# Stepwise mutation of a minibinder against a Flavobacterium Mrr domain protein

The target is a restriction endonuclease type IV Mrr domain-containing protein from Flavobacterium.

Target sequence: MNEQKFEKAGDNERQKMTQLFNKFGVTQFQFTESKSYDRIEGYYTGTTGNEYVFEVKCRKVGSTDFNETIIDKSKVDAVIDESKKSNHKPILFFFFNDEKCMYQKINEDDYFLVLKHNAPLTTMGINKMVEKEMIHFFINPNQIIELN

Starting minibinder: RRLTVEIDPERNEARDLNRGARVRALKSSAPSWALALLEFPDGVAVVVAIDTAGRRAFVLRRRAGSRRWEEVSERPLPEPDANGVYRLEVEVPD

Predicted starting complex, target first:
Amino acid sequence: MNEQKFEKAGDNERQKMTQLFNKFGVTQFQFTESKSYDRIEGYYTGTTGNEYVFEVKCRKVGSTDFNETIIDKSKVDAVIDESKKSNHKPILFFFFNDEKCMYQKINEDDYFLVLKHNAPLTTMGINKMVEKEMIHFFINPNQIIELN
Amino acid sequence: RRLTVEIDPERNEARDLNRGARVRALKSSAPSWALALLEFPDGVAVVVAIDTAGRRAFVLRRRAGSRRWEEVSERPLPEPDANGVYRLEVEVPD
């Protein structure tokens, strides 16, 4: 029985997470429907009983194309904030185009490799550059999951 | 400790001219960025990151046994040599 339906072709993150949950026997999970800037992707209970709040990114590159993956610090801050509010553990999932996923657990004492990037204010609008803080996560082979 | 680090973004190579660390060039998904990770036998780690478009260089350190990356310096990126190699001389507190 399909307990969850995918509503749109753009629900790639949720399709990938459901695939991962099925692979590892995770049966207790929920995706959020929030449209706010501080939304997270969802929550799940691992098979050992640990409760996680998670964010998901799908990349258009393979897991070995670069030695790192980067993410807006604001996205990670949102997961950490929600983890404190919900008493869940924060975790990130990066899906690559080569059927691999890197998970990144976030520990309370972590101080990430944060670098200041200059990026356009918008991709289509005014061509102004703003400083954004980006977290650089090294690709760690020990955190790679094969989806197939 | 005092480090002299070379980064060659075009070849994705990096060198520790002091030969005290294991060095890895890290290919960045961000255009114009190149990073070198230096791991010392005592457990200290250093990242030297350059943004060739923004003309900035960053040095960060993680002390032995720590998970914390701490910024050591941020400065203008020097011009590369004729082969496109960037050389950075940095002082990293112990």

Every structure and every effect on binding here comes from a prediction model, and none has been measured.

## Step 1

What does p.Leu26Glu/p.Lys27His do to the starting binder? Computed binding goes down sharply, and no reliable pose emerges. The binder's Leu26, on strand 3, rests against target Asn67 and Phe138, while its Lys27 lies against Phe66 and hydrogen-bonds through its backbone to Asn67. A charge beside the Phe138 ring may be costly, though either mutation could be responsible.

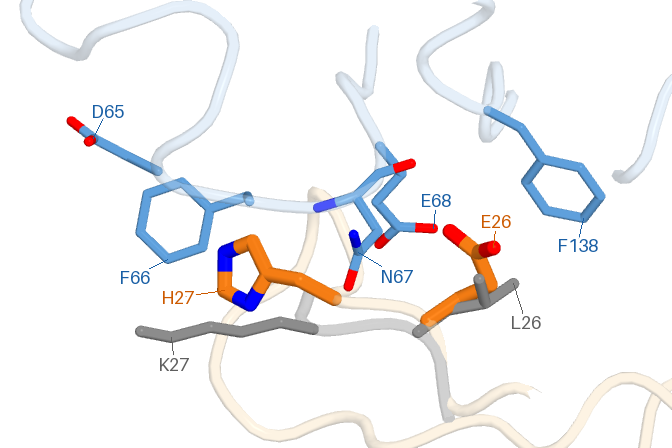
Close-up of p.Leu26Glu/p.Lys27His laid onto the earlier pose, with old side chains gray, new ones orange, and target residues, including Phe66, Asn67 and Phe138, blue. Dashes in these pictures mark polar contacts in a single prediction; the text counts only contacts that most of the models share.

## Step 2

How does p.Lys27Thr/p.Ser28His fare in the adjoining loop? It is predicted to be strongly deleterious, leaving the binder's placement uncertain. Ser28 originally hydrogen-bonds to target Glu68. Histidine may fit that spot poorly, and threonine lacks lysine's long stem to lay against target Phe66.

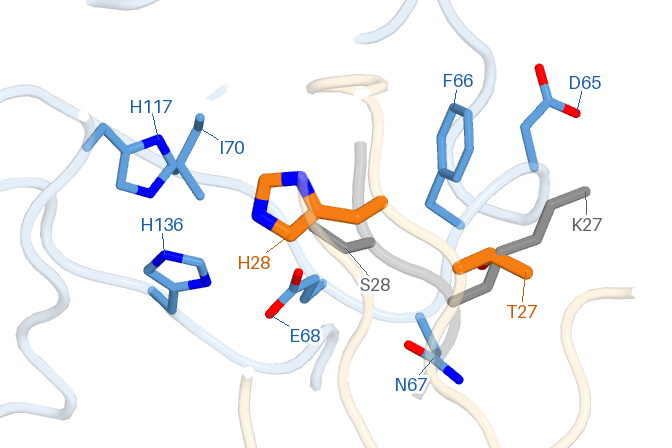
Close-up of p.Lys27Thr/p.Ser28His with target Phe66, Asn67 and Glu68.

## Step 3

What follows from p.Trp33His/p.Leu35Tyr/p.Arg67Leu? Predicted affinity decreases steeply, with no dependable pose. On binder strand 4, Trp33 covers target Leu115, Lys116 and His117 and hydrogen-bonds to His117, while Leu35 only grazes the target. The binder's loop residue Arg67 leans on target Asn107. Histidine offers less nonpolar surface and tyrosine needs more room, but their effects cannot be separated.

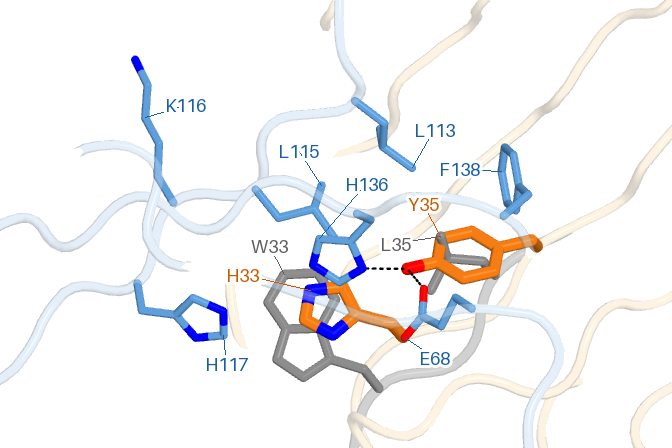
Close-up of p.Trp33His/p.Leu35Tyr with target Leu115, Lys116, His117 and Phe138.

## Step 4

And p.Asn12Leu/p.Ala49Ile? The pair is computed to be highly unfavorable, and the model cannot settle on a complex. Binder Asn12 merely brushes target Asn67, whereas Ala49, on strand 5, sits against target Leu115. Where a methyl group already reaches the target, a branched side chain may not fit.

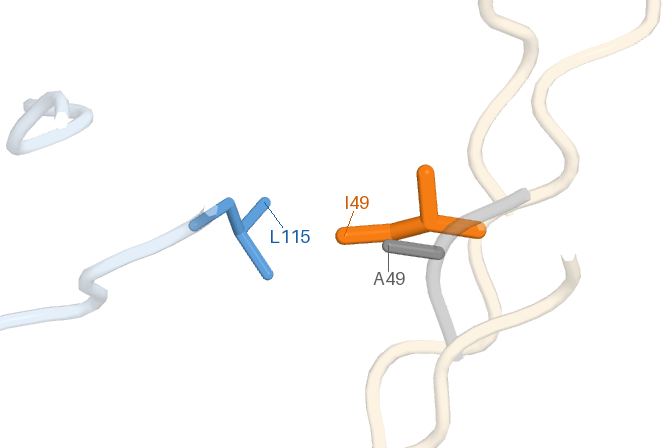
Close-up of p.Ala49Ile with target Leu115.

## Step 5

Which way does p.Arg1Met/p.Trp33Arg move the prediction? Computed binding goes far down. Binder position 1 makes no lasting contact with either side chain. Arg33 still touches target His117 and hydrogen-bonds to the Lys116 backbone, but tryptophan's packing on Leu115 and its hydrogen bond to His117 are gone. A flexible, charged chain is plausibly a poor substitute for an aromatic ring here.

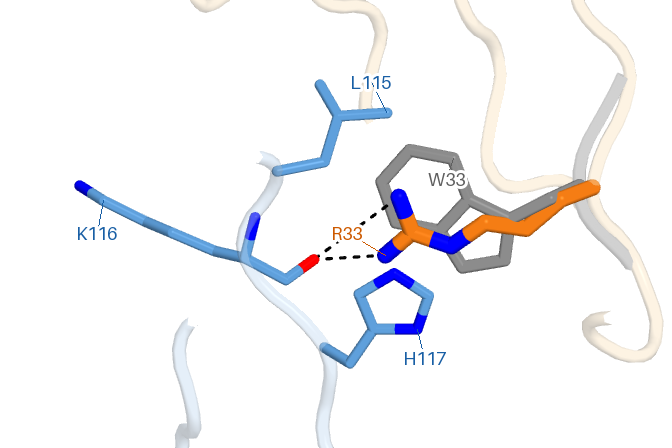
Close-up of p.Trp33Arg with target Leu115, Lys116 and His117.

## Step 6

What is the effect of p.Phe58Tyr/p.Ala64Lys? It is expected to reduce affinity. On binder strand 6, tyrosine meets target Leu115 just as phenylalanine does, and position 64 has no stable contact before or after. Elsewhere, the salt bridge from binder Glu74 to target Lys116 disappears, which may account for the decline.

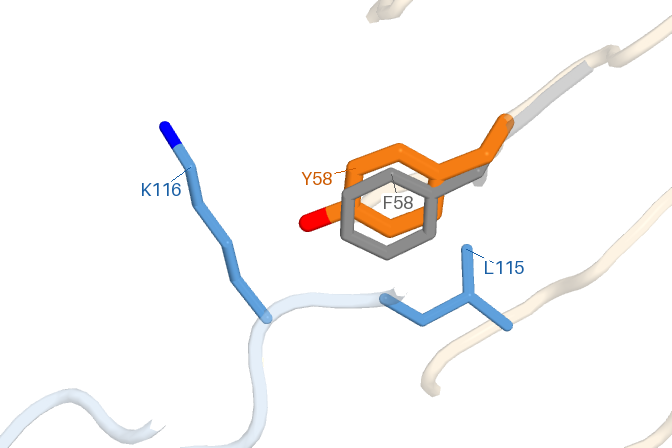
Close-up of p.Phe58Tyr with target Leu115 and Lys116.

## Step 7

What about the same tyrosine in p.Phe58Tyr/p.Arg67Lys? Predicted affinity decreases again. Tyr58 keeps its contact with target Leu115, but binder residue 67 moves from target Asn107 to Tyr111, and binder Trp69 loses its backbone hydrogen bond with Tyr111. Keeping the positive charge may not be enough to keep this loop in place, although the tyrosine could also contribute.

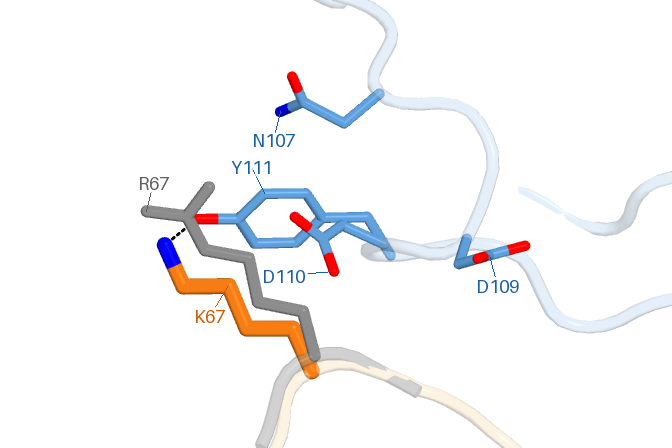
Close-up of p.Arg67Lys with target Asn107, Asp110 and Tyr111.

## Step 8

How does the binder respond to p.Ser29Trp/p.Ala30Gln/p.Arg67Asn? The combination is predicted to be severely deleterious and yields no trustworthy pose. Binder Ser29 lies against target Phe66, and Ala30 skims Ile70 and His117. Enlarging both may crowd their loop, while shortening Arg67 may cost its contact with target Asn107.

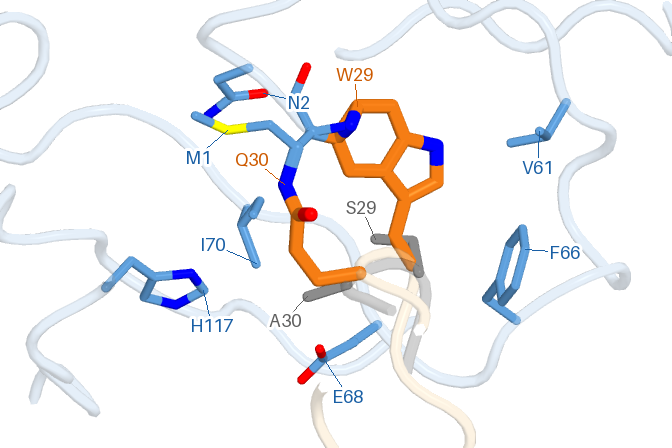
Close-up of p.Ser29Trp/p.Ala30Gln with target Phe66, Ile70 and His117.

## Step 9

What comes of p.Ala25Arg/p.Leu26Val/p.Arg68Asn? Predicted affinity increases, and this becomes the best design so far, carrying all three mutations forward. Binder Arg25, like the alanine, hardly reaches target Asn67. Val26 retains leucine's contacts with target Asn67 and Phe138 and adds Glu68.

In the binder's other contact loop, Arg68 simply rests on target Tyr111. Asn68 also touches Asp110 and hydrogen-bonds to the Tyr111 backbone, a task well suited to a short amide. Either set of new contacts could underlie the gain.

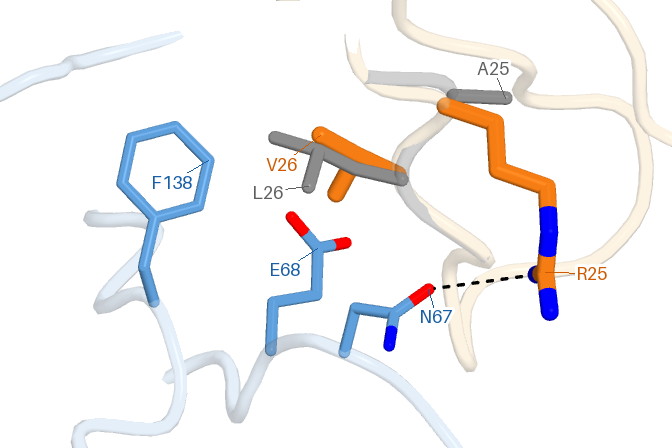
Close-up of p.Ala25Arg/p.Leu26Val with target Asn67, Glu68 and Phe138.

## Step 10

Starting from that design, what does p.Val26Asn/p.Lys27Ser do? Computed binding drops steeply, with no convincing pose. Asparagine puts a polar group where valine meets target Phe138, and serine removes most of the chain lying against Phe66. As in step 1, these aromatic residues may be losing nonpolar partners.

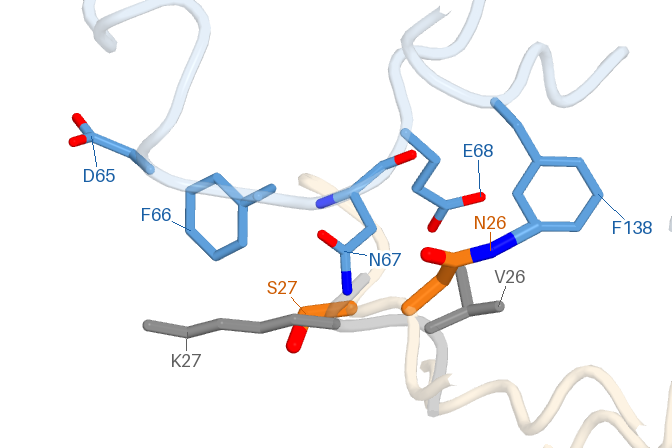
Close-up of p.Val26Asn/p.Lys27Ser with target Phe66, Asn67 and Phe138.

## Step 11

Where does p.Ser28Tyr/p.Ala30Ile/p.Leu60Phe lead? It is expected to reduce affinity greatly, although each larger side chain finds contacts. Tyr28 reaches target Leu115 and trades serine's hydrogen bond to Glu68 for one to His117. Ile30 and Phe60 replace glancing contacts with packing, on target His117 and on Leu113 and Leu115 respectively.

Meanwhile, binder Trp33 loses its hydrogen bond to target His117, Ala49 leaves Leu115, and Val26 leaves Glu68. The added bulk seems to displace existing interactions.

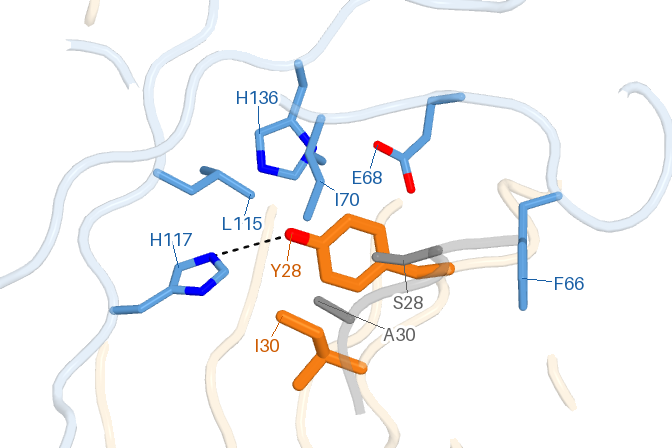
Close-up of p.Ser28Tyr/p.Ala30Ile with target Glu68, Leu115 and His117.

## Step 12

What happens with p.Arg67His/p.Trp69Gln/p.Glu71Arg? The set is computed to be very unfavorable, and the binder shifts position. In the best design so far, Arg67 forms a salt bridge with target Asp110, and Trp69 covers Phe112 and Leu113. His67 instead lies near target Tyr103 and Lys105, and Gln69 keeps the backbone bond to Tyr111 but lands on Phe137 and Phe138. Residue 71 goes from grazing target Lys116 to resting on Tyr111.

Binder Lys27 also loses its backbone pairing with target Asn67. Removing the charge and the large ring may leave this end of the binder without an anchor.

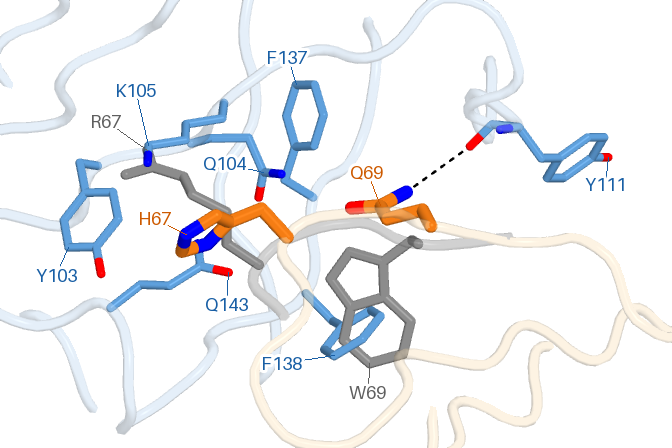
Close-up of p.Arg67His/p.Trp69Gln, the old binder laid onto the new pose, with target Tyr103, Lys105, Tyr111 and Phe138.

## Step 13

What does p.Ala30Asn/p.Leu35Glu bring? Predicted affinity falls a long way, and no pose is well supported. Binder Ala30 is only in light contact with target Ile70 and His117, but Leu35 by now packs against Leu115. Glutamate would put a charge on that nonpolar surface, near the target's own Glu68, which is one plausible cause.

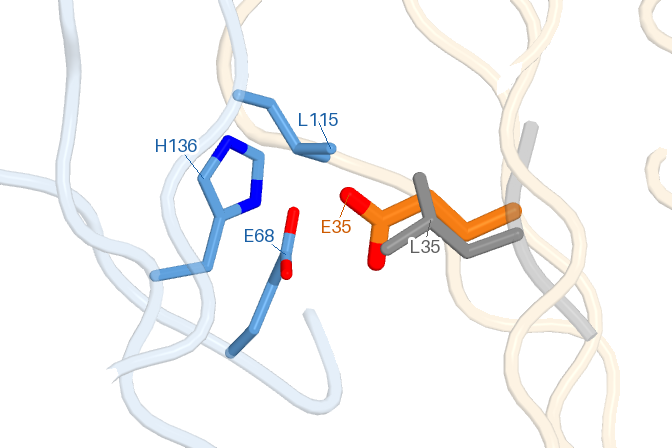
Close-up of p.Leu35Glu with target Glu68, Leu115 and His136.

## Step 14

How does p.Val26Met/p.Trp33Phe compare? It is predicted to be beneficial, and both mutations join the best design so far. Met26 keeps target Asn67 and Phe138 while giving up Glu68. Phe33 still covers target Leu115 and His117, without tryptophan's Lys116 contact or its hydrogen bond to His117, so that bond appears dispensable.

Binder Leu35 and Val47 now both reach target Phe138. A flexible methionine and a smaller ring may together let the binder's sheet settle more snugly.

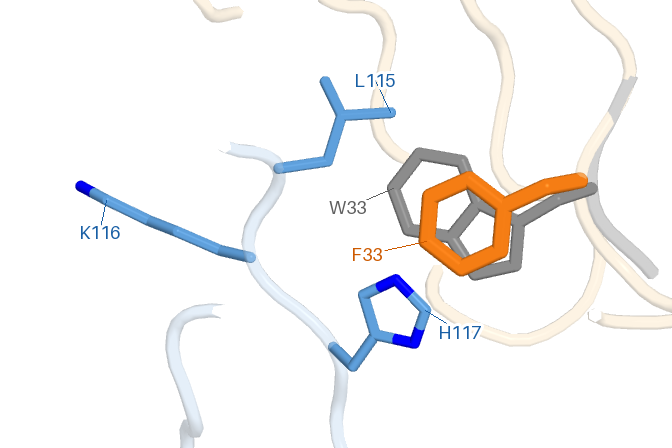
Close-up of p.Trp33Phe with target Leu115, Lys116 and His117.

## Step 15

On this background, what does p.Lys27Arg/p.Leu37Ala/p.Leu60Glu do? Computed binding goes down heavily, and the pose becomes unreliable. Binder Leu37 normally meets target Phe138, and Leu60 meets Leu113, so the mutations shrink one hydrophobic contact and put a charge into another. This could hide any effect of the milder lysine-to-arginine exchange beside target Phe66.

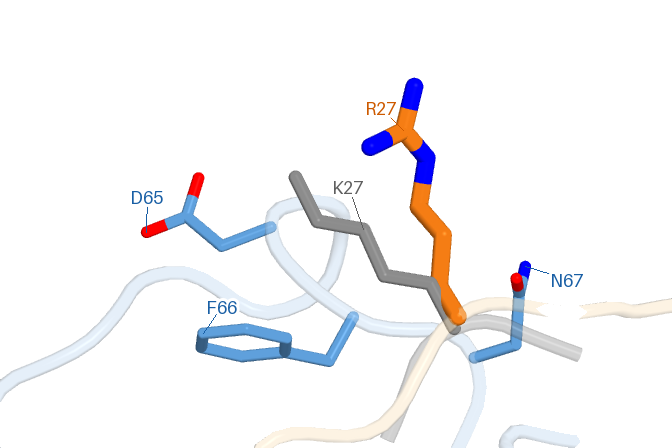
Close-up of p.Lys27Arg laid onto the earlier pose, with target Asp65, Phe66 and Asn67.

## Step 16

And what of p.Lys27Tyr/p.Trp69Ile? A large loss of affinity is expected, with no credible placement of the binder. Both positions hydrogen-bond through their backbones, Lys27 to target Asn67 and Trp69 to Tyr111. The new side chains could in principle allow those bonds, but tyrosine may sit awkwardly against target Phe66, and isoleucine offers less cover for Phe112 and Leu113.

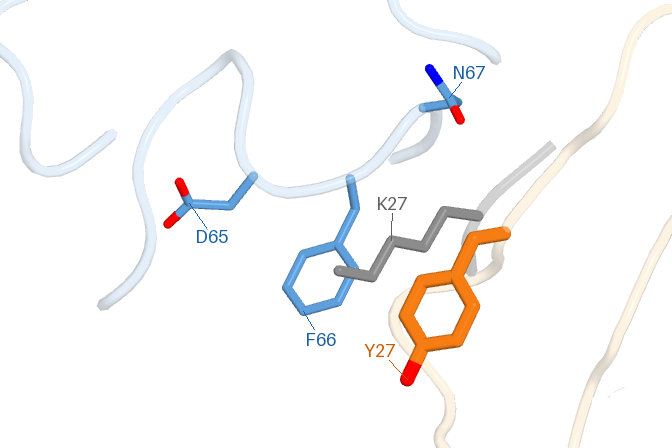
Close-up of p.Lys27Tyr laid onto the earlier pose, with target Asp65, Phe66 and Asn67.

## Step 17

What results from p.Leu35Ala/p.Arg67Lys/p.Asn68Gln? Predicted affinity decreases greatly. Ala35 no longer reaches target Leu115 or Phe138. Lys67 moves to target Tyr111, giving up arginine's salt bridge with Asp110 and hydrogen bond to the Lys105 backbone. Gln68 stays on Tyr111 but lacks asparagine's hydrogen bond.

As in step 7, which also has Lys67, binder Trp69 loses its backbone bond to target Tyr111, hinting that arginine helps position the loop. New contacts elsewhere, including binder Phe33 on target His136, apparently do not compensate.

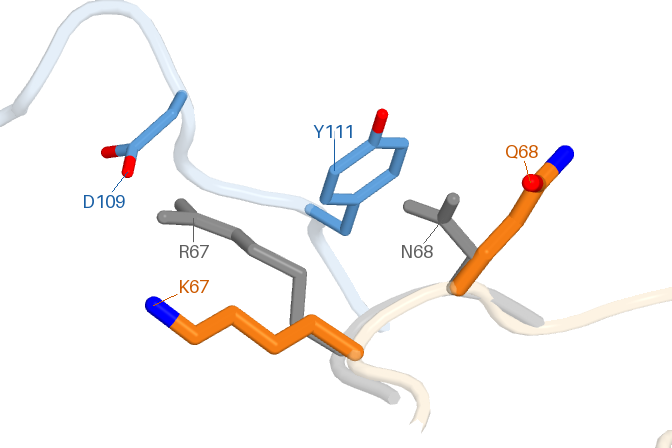
Close-up of p.Arg67Lys/p.Asn68Gln, the old binder laid onto the new pose, with target Asp109 and Tyr111.

## What this target wants from a binder

The best design overall comes from step 14 and differs from the start by p.Ala25Arg/p.Leu26Met/p.Trp33Phe/p.Arg68Asn. Its interface is modelled with confidence, and it is predicted to bind better than the starting design.

Final sequence: RRLTVEIDPERNEARDLNRGARVRRMKSSAPSFALALLEFPDGVAVVVAIDTAGRRAFVLRRRAGSRNWEEVSERPLPEPDANGVYRLEVEVPD

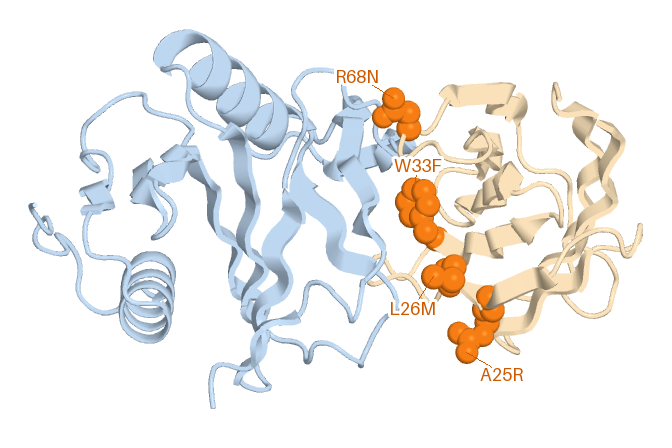
The whole final complex, with the target pale blue, the binder pale orange and the side chains that differ from the start as orange spheres.

The predictions favor a nonpolar sheet laid over target Leu113, Leu115 and Phe138. The binder supplies it with methionine or another hydrophobic residue at 26, an aromatic ring at 33, leucines at 35, 37 and 60, Val47, a small Ala49 and Phe58. At its edge, binder Glu74 pairs with target Lys116.

Two binder loops flank the sheet. In one, the predictions favor Lys27 against target Phe66, with its backbone bonded to Asn67, then Ser28 bonded to Glu68 and small residues at 29 and 30. In the other, they favor Arg67 for target Asp110, Asn68 for the Tyr111 backbone, and Trp69 over Phe112 and Leu113.

Because the mutations come in groups, the lessons for single positions remain inferences. The predictions argue against putting charges into the nonpolar face, trimming its leucines to alanine, crowding positions 28 to 30 or 49, and replacing Lys27, Arg67 or Trp69.